Student: The target is a DUF6593 domain-containing protein: MKLLLNSRRQRNCTLALEDGQAIYKITTPFKVTGRVTTILRVVPSAKDKHDDADLDARLQDKFAHLAEIEWQYIKSSRLRFRGDDIDTGTLFRKFGLGPYGRHRAFTAPDGREYVWKMGMWASELYVNDGSDTTVACFHGSSIGFLSPTRDAYLEIYPEGRHIKDVIVMTFIYVEKLRRDKKQAAQ

The starting minibinder is: QKFSDKEQEILYQFLSILRDMKEDGLKEADAVEFLKFVKILKENGFSTKFISYIEKLFLKALEEIKKNQ

Predicted structure:
């Protein structure tokens, strides 16, 4: 599953399928302090295979609240998901070294541990069970010098499809950390 | 300038805020929110050296925005 970003700002974008169907909307109103990212997810529309004459209503997408990230400078940021308010300092275990941040391990609701590796060109999510099975990969946008220009996309592999909401939420968090450090180095 | 790991984390976040502010333009509320940020830093015991550096960065960003408007 490929989720295309319509903006370089992962905290203010739409994640859409290649056919243009928007799946997630991410918004972060500007504030110097107290910023909150809101993540919305598409609700199944009436355009399913039981279609009737109300085609225009079937083409209107509805989005419901999925999660929030409350960003904090000093204290750990907060993740609000499924009615839980989760401390990112408790959720994520930091380890390793990387150019744009240490790796982030977390336990998903399926009881398995996953690791975000924040690389120079791409970020990868893998299962932390010794197999190192990749379940998602973020591909940054391409400059069109040697290859066609392309939008950034989050790829979710079959092994990650059952936790795609968790993948998107944790992606937004870790990509913000990676970008802050990358931009400071430039 | 050498800052602690915690100070560097705060600095990276603040530099990202300044970049967004330069793209979106200055609003009157941004100065008020910045003063709140400085107050939070003081209340949490950050050094005057670090806080002064943050203030200098904000003032420099304001000058850049005003020159481009």
């Amino acid at each position: 599953m490929k989720l295309l970003l319509n903006s370089r700002r992962q905290r203010n974008c739409t994640l859409a399928l290649e056919d243009g169907q928007a799946i997630y909307k991410i918004t972060t109103p500007f504030k110097v302090t107290g910023r909150v990212t809101t993540i919305l997810r598409v609700v199944p529309s009436a355009k399913d295979k039981h279609d009737d004459a109300d085609l225009d209503a079937r083409l209107q997408d509805k989005f419901a609240h999925l999660a929030e990230i409350e960003w904090q400078y000093i204290k750990s940021s907060r993740l609000r998901f499924r009615g839980d308010d989760i401390d990112t300092g408790t959720l994520f275990r930091k380890f390793g070294l990387g150019p744009y941040g240490r790796h982030r391990a977390f336990t998903a609701p399926d009881g398995r541990e996953y690791v975000w590796k924040m690389g120079m060109w791409a970020s990868e999510l893998y299962v932390n069970d010794g197999s190192d099975t990749t379940v998602a990969c973020f591909h940054g946008s391409s400059i069109g010098f040697l290859s066609p220009t392309r939008d950034a996309y989050l790829e979710i592999y079959p092994e990650g499809r059952h936790i795609k909401d968790v993948i998107v939420m944790t992606f937004i968090y870790v990509e913000k950390l990676r970008r802050d450090k990358k931009q400071a180095a430039q | 300038q050498k800052f602690s790991d915690k100070e560097q984390e705060i600095l990276y976040q603040f530099l990202s805020i300044l970049r967004d502010m330069k793209e979106d333009g200055l609003k009157e509320a941004d100065a008020v929110e910045f003063l709140k940020f400085v107050k939070i830093l003081k209340e949490n015991g950050f050094s005057t050296k670090f806080i002064s550096y943050i203030e200098k960065l904000f003032l420099k960003a304001l000058e850049e925005i005003k020159k481009n408007q």

All structures and binding changes here are computed, with no measurement to confirm them.

The binder's Arg19 rests against target Gln183 and hydrogen-bonds to its backbone. Gain, loss or no change from R19H?

Tutor: A large predicted loss. No reliable binding pose emerges, but histidine may be too short to replace arginine's contacts.

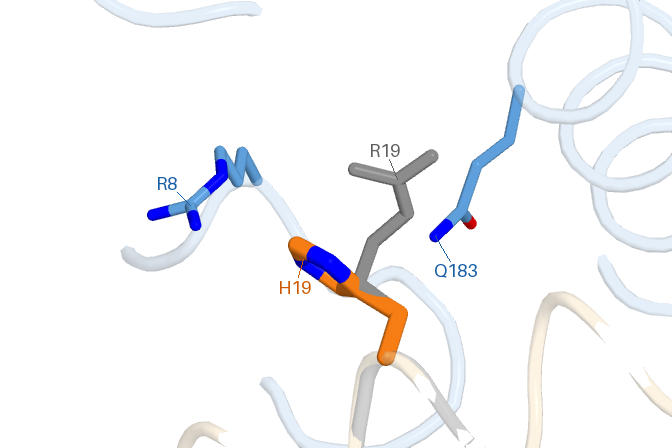
R19H beside target Arg8 and Gln183, with the old side chain gray, the new one orange and target residues blue. Here and below, any dashes link polar atoms that lie close in one sampled model; the text follows the consensus of the predictions, so the two can differ.

Student: Binder Gln13 touches target Tyr73 and hydrogen-bonds to Lys176, while binder Glu23 pairs with target Arg9. How does Q13L/E23Q affect affinity?

Tutor: Predicted affinity falls sharply, and the pose is uncertain. Leucine's side chain cannot hydrogen-bond and glutamine has no charge, so either change could be responsible.

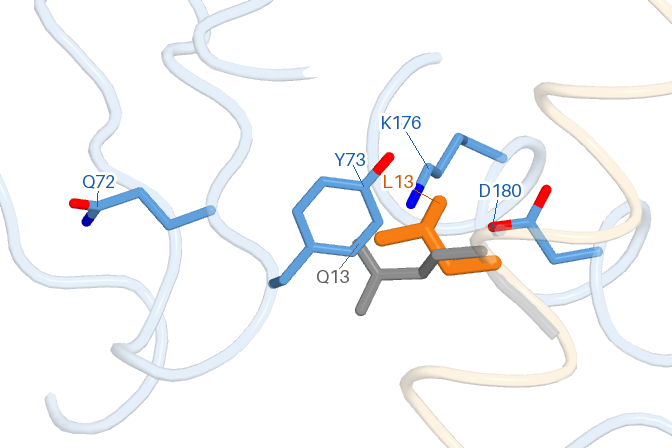
Q13L, overlaid on the earlier pose, with target Gln72, Tyr73, Lys176 and Asp180.

Student: Binder Lys6 lies against target Ile74 and hydrogen-bonds to its backbone. Does K6R help or hurt?

Tutor: It hurts badly in the prediction. Arginine only grazes Ile74, and binder Ile10 loses target Tyr73. The broader charged group may fit poorly against this loop.

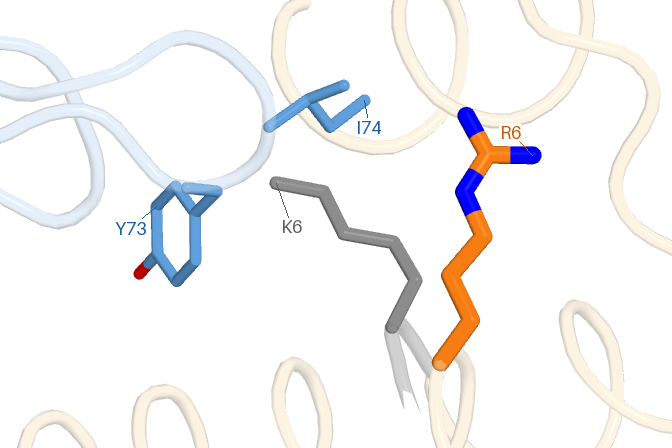
K6R with target Tyr73 and Ile74.

Student: Binder Ile17 nestles among target Phe30, Val32 and Arg35. Is I17W a help, a hindrance or neither?

Tutor: A major predicted hindrance, with no dependable pose. Tryptophan is probably too bulky for that space.

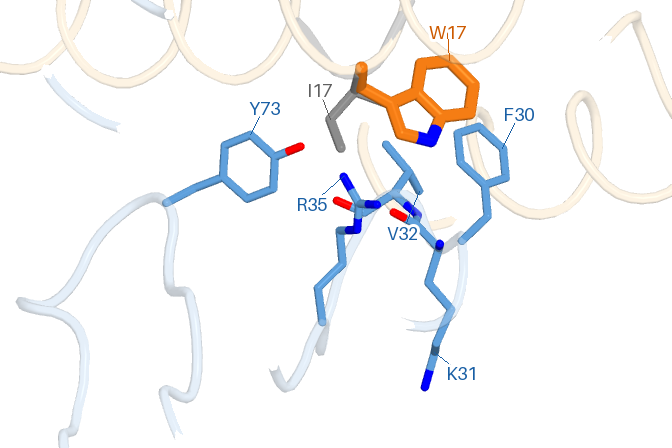
I17W with target Phe30, Val32, Arg35 and Tyr73.

Student: Binder Arg19 holds target Gln183, and binder Leu41 just brushes target Ile74. Gain, loss or no change from R19N/L41R?

Tutor: A large computed loss, and the placement is unclear. Asparagine may lack arginine's reach, or a charge at 41 may disturb the binder's second helix.

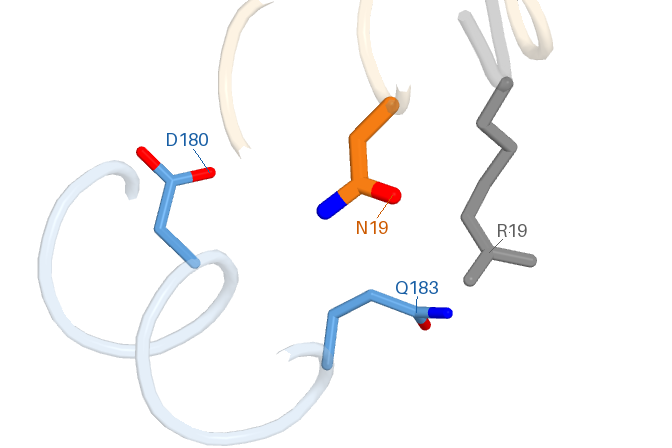
R19N with target Asp180 and Gln183.

Student: Binder Ser16 hydrogen-bonds to target Asp180, and binder Lys36 hardly reaches target Thr33. Evaluate the effect of S16P/K36F on affinity.

Tutor: Modelled affinity drops steeply, without a trustworthy pose. Proline removes the hydroxyl and probably distorts the first helix, though K36F may contribute.

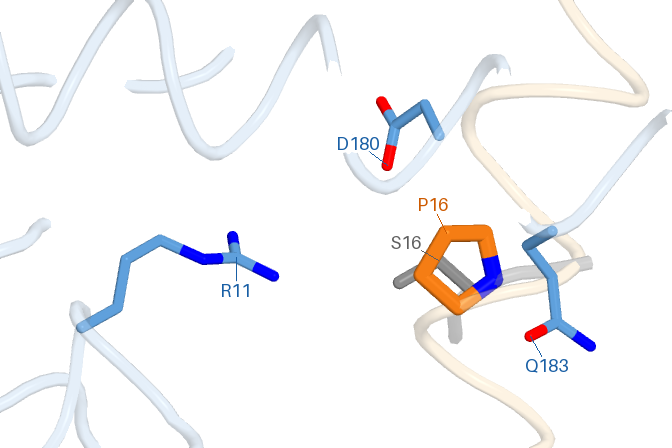
S16P with target Arg11, Asp180 and Gln183.

Student: Binder Phe14 only skims target Val32 and Tyr73. Does F14M help or hurt?

Tutor: It is predicted to hurt greatly, leaving no settled pose. Such light contacts don't explain that; perhaps the ring supports the binder's own fold.

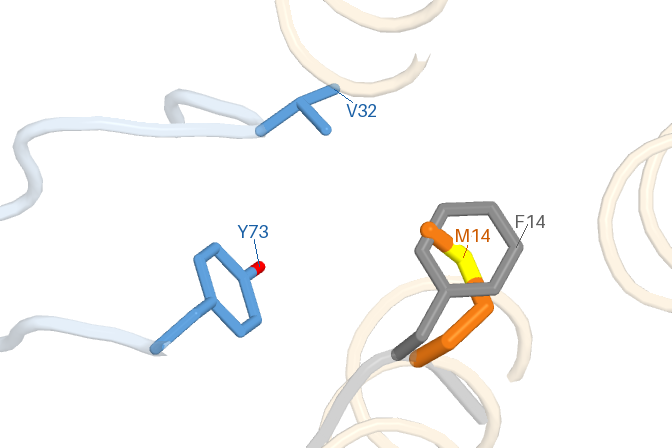
F14M with target Val32 and Tyr73.

Student: Asp30, on the binder's second helix, touches the target's Phe30. What is your verdict on D30W?

Tutor: A predicted hindrance. Tryptophan reaches target Phe30 and Val32, and binder Phe37 and Ile40 gain contacts on the same loop. The added contacts don't account for the decline.

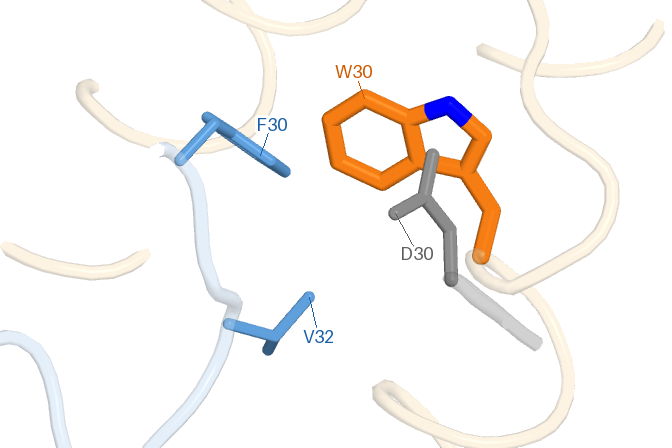
D30W with target Phe30 and Val32.

Student: Binder Ile10 leans on target Tyr73, while binder Asp20 touches target Phe30 and forms a salt bridge with Arg35. Gain, loss or no change from I10F/D20A?

Tutor: A heavy predicted loss, with the pose unresolved. Alanine cannot keep the salt bridge, and phenylalanine may crowd Tyr73, but their effects can't be separated.

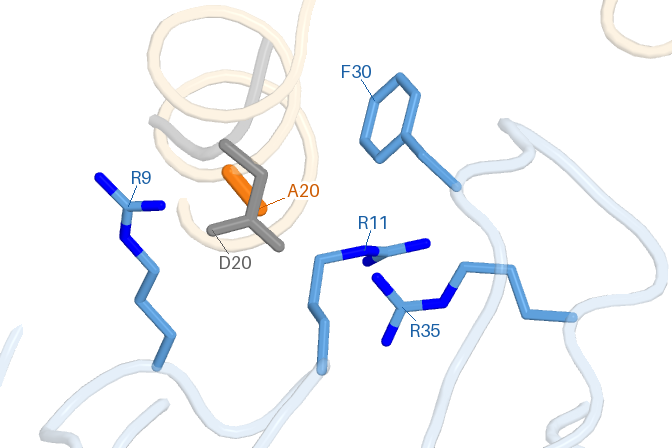
D20A with target Arg9, Arg11, Phe30 and Arg35.

Student: Back at binder Asp30, against target Phe30, what does D30S do to affinity?

Tutor: Predicted affinity increases, and this candidate replaces the starting sequence as the working design. Serine still touches Phe30, while binder Leu26, Phe37 and Ile40 gain target Phe30, Val32 and Thr33, respectively. A small, uncharged residue may let this largely hydrophobic loop settle more comfortably than aspartate or tryptophan does.

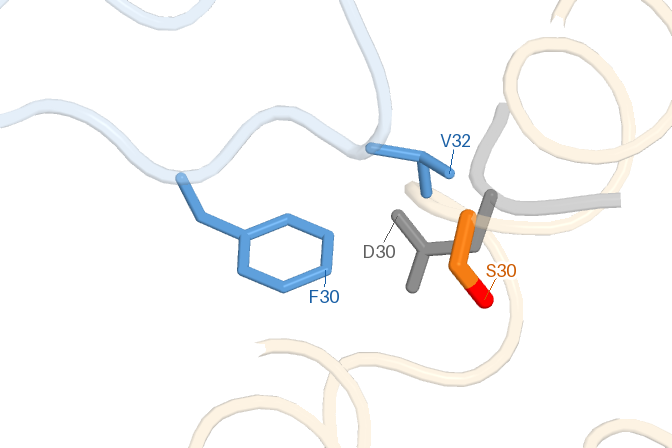
D30S with target Phe30 and Val32.

Student: Binder Ser16 bonds to target Asp180, and binder Glu23 pairs with target Arg9. Does S16M/E23Q help or hurt?

Tutor: It hurts severely in the prediction. Met16 gives up the Asp180 bond and lies against target Gln183, while Gln23 keeps only a hydrogen bond to Arg9. Binder Lys6 also loses target Ile74, and binder Tyr12 loses Asp180. Methionine's bulk may displace the helix, though neither change is isolated.

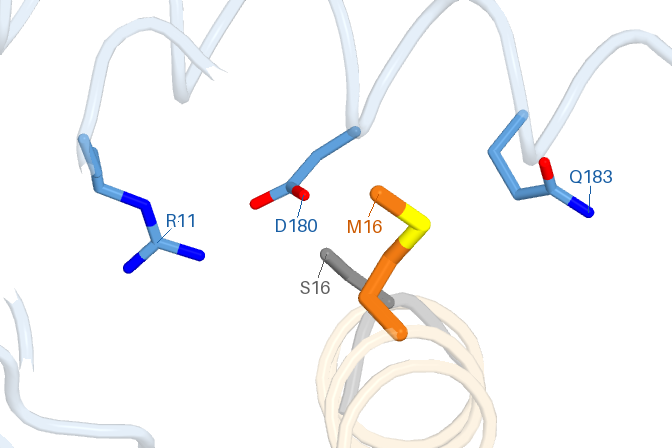
S16M with target Arg11, Asp180 and Gln183.

Student: Binder Ile10 sits against target Tyr73. Would I10M be a help, a hindrance or neither?

Tutor: A large computed hindrance. Methionine keeps Tyr73, and salt bridges form to target Lys181 and Arg11. However, binder Lys6 and Leu26 lose target Ile74 and Phe30, and binder Arg19 approaches the similarly charged target Arg179. Those costs may outweigh the new bridges.

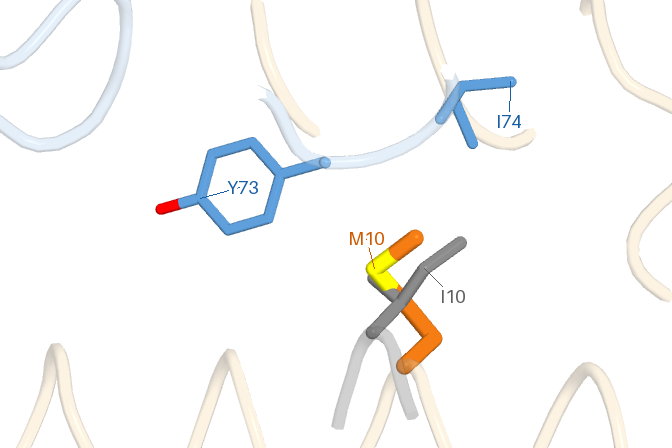
I10M with target Tyr73 and Ile74.

Student: Binder Glu23 has its salt bridge to target Arg9. Gain, loss or no change from E23Y?

Tutor: Essentially no predicted change, so Glu23 stays. Tyrosine finds no lasting partner, and some contacts around target Val32 disappear or move. Binder Asp20 picks up target Arg9 and Arg11, which may compensate.

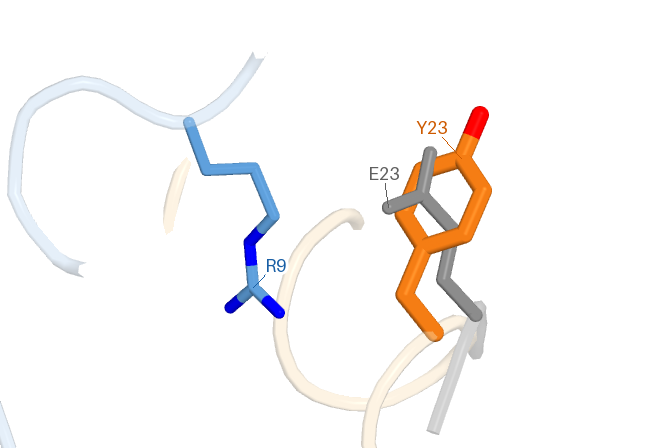
E23Y with target Arg9.

Student: Binder Ile17 touches target Phe30, Val32 and Arg35, while binder Ala31 has no stable target contact. Evaluate I17T/A31V for affinity.

Tutor: Expected affinity increases, and both changes join D30S in the working design. Thr17 keeps Phe30 and Val32 and hydrogen-bonds to target Tyr73; Val31 makes no steady contact. Binder Phe14 now rests on Tyr73, and binder Asp20 adds bridges to target Arg9 and Arg11. In exchange, binder Gln13 loses its bond to target Lys176, and binder Leu26 and Ser30 leave Phe30.

Threonine plausibly suits this spot by combining a branched shape with a hydroxyl, but valine could contribute through the fold.

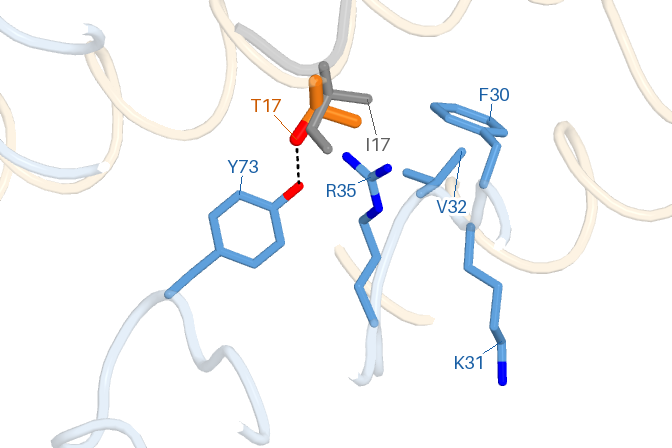
I17T with target Phe30, Val32, Arg35 and Tyr73.

Student: Binder Asp24 also pairs with target Arg9. Does D24E help or hurt?

Tutor: Neither, as modelled, so Asp24 stays. Glutamate keeps the bridge and also reaches target Phe30, suggesting that charge matters more than length here.

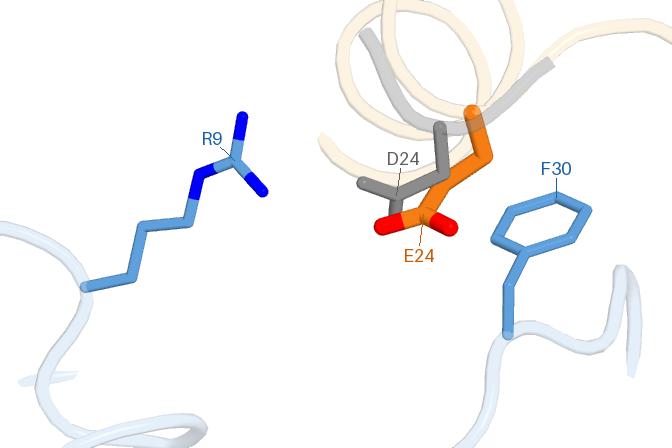
D24E with target Arg9 and Phe30.

Student: Binder Lys6 and Gln13 touch target Ile74 and Tyr73, respectively, each bonding to its partner's backbone. Your verdict on K6Q/Q13S?

Tutor: Neither help nor hindrance is predicted, and the working design stands. Gln6 scarcely meets Ile74, while Ser13 still touches Tyr73 and hydrogen-bonds to target Lys176. That bond may offset the lost backbone bonds.

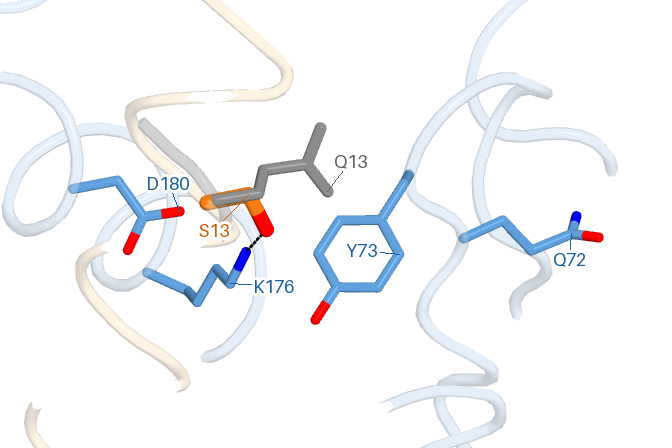
Q13S with target Gln72, Tyr73, Lys176 and Asp180.

Student: Binder Arg19 touches and bonds to target Gln183, and binder Phe37 lies against target Thr33 and Tyr73. Gain, loss or no change from R19Y/F37S?

Tutor: A large predicted loss. Tyr19 touches target Arg9 and Gln183 without the hydrogen bond, and Ser37 meets target Val32. The binder shifts, with its Gln8 and Glu9 taking over from Lys6 and Ile10 along the Tyr73 loop. Losing either the arginine's bond or the phenylalanine's ring could unseat it.

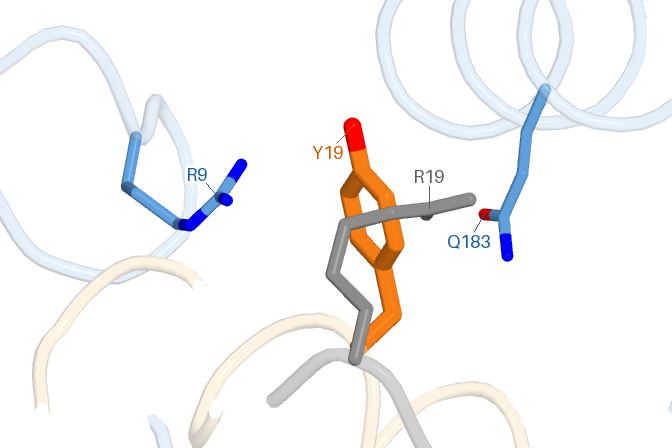
R19Y with target Arg9 and Gln183.

Student: Binder Thr17 touches target Phe30 and Val32 and bonds to Tyr73. Binder Glu33 lies along target Lys31 and Val32, bonding to the latter's backbone. How does T17S/E33D affect affinity?

Tutor: Predicted affinity decreases. Ser17 keeps the hydrogen bond but loses the hydrophobic contacts, while Asp33 keeps its neighbours but loses the backbone bond. Each is one carbon smaller, and either trimming could explain the decline.

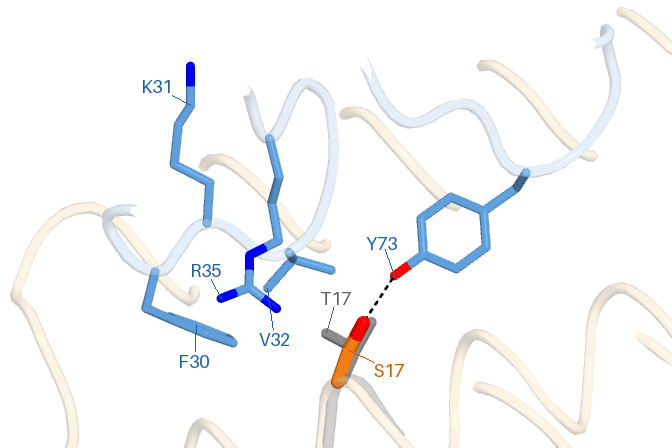
T17S with target Phe30, Val32, Arg35 and Tyr73.

Student: Which candidate comes out best overall?

Tutor: The one carrying I17T/D30S/A31V, which has a confidently modelled interface and is predicted to bind far better than the start: QKFSDKEQEILYQFLSTLRDMKEDGLKEASVVEFLKFVKILKENGFSTKFISYIEKLFLKALEEIKKNQ

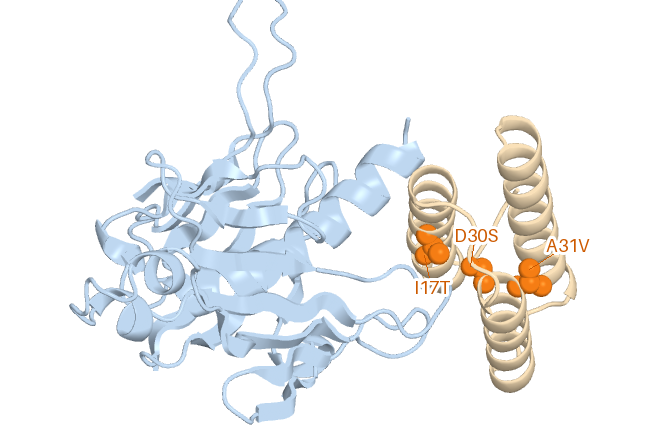
The final complex, with the target pale blue, the binder pale orange and the side chains changed by I17T/D30S/A31V as orange spheres.

Student: What does this target want from a binder?

Tutor: The predictions favor a first helix that matches several kinds of surface. Its Asp20, Glu23 and Asp24 offer negative charge to the patch formed by target Arg9, Arg11 and Arg35. Asp20 reaches all three, whereas position 23 tolerates tyrosine and 24 accepts either acid. Facing the target's helix, they favor binder Tyr12 for packing, a small hydroxyl at 16 for target Asp180, and arginine at 19 for target Gln183.

Between the target's Phe30 and Tyr73 loops, they favor a compact residue at binder position 17 that both packs and hydrogen-bonds, although threonine's gain appears only alongside Val31. Binder Ile10, Phe14 and Phe37 surround Tyr73, with Lys6, Asn44 and Phe46 against target Ile74. The other loop is met by binder Met21, Phe34 and the long side chain of Glu33, with small, neutral Ser30 nearby.

They disfavor arginine at binder position 6, methionine at 10 or 14, and tryptophan at 17 or 30. Paired changes also caution against proline or bulk at 16, removing the acid at 20 and shrinking 37. Above all, they favor preserving the fit at both loops and the helix over simply adding contacts.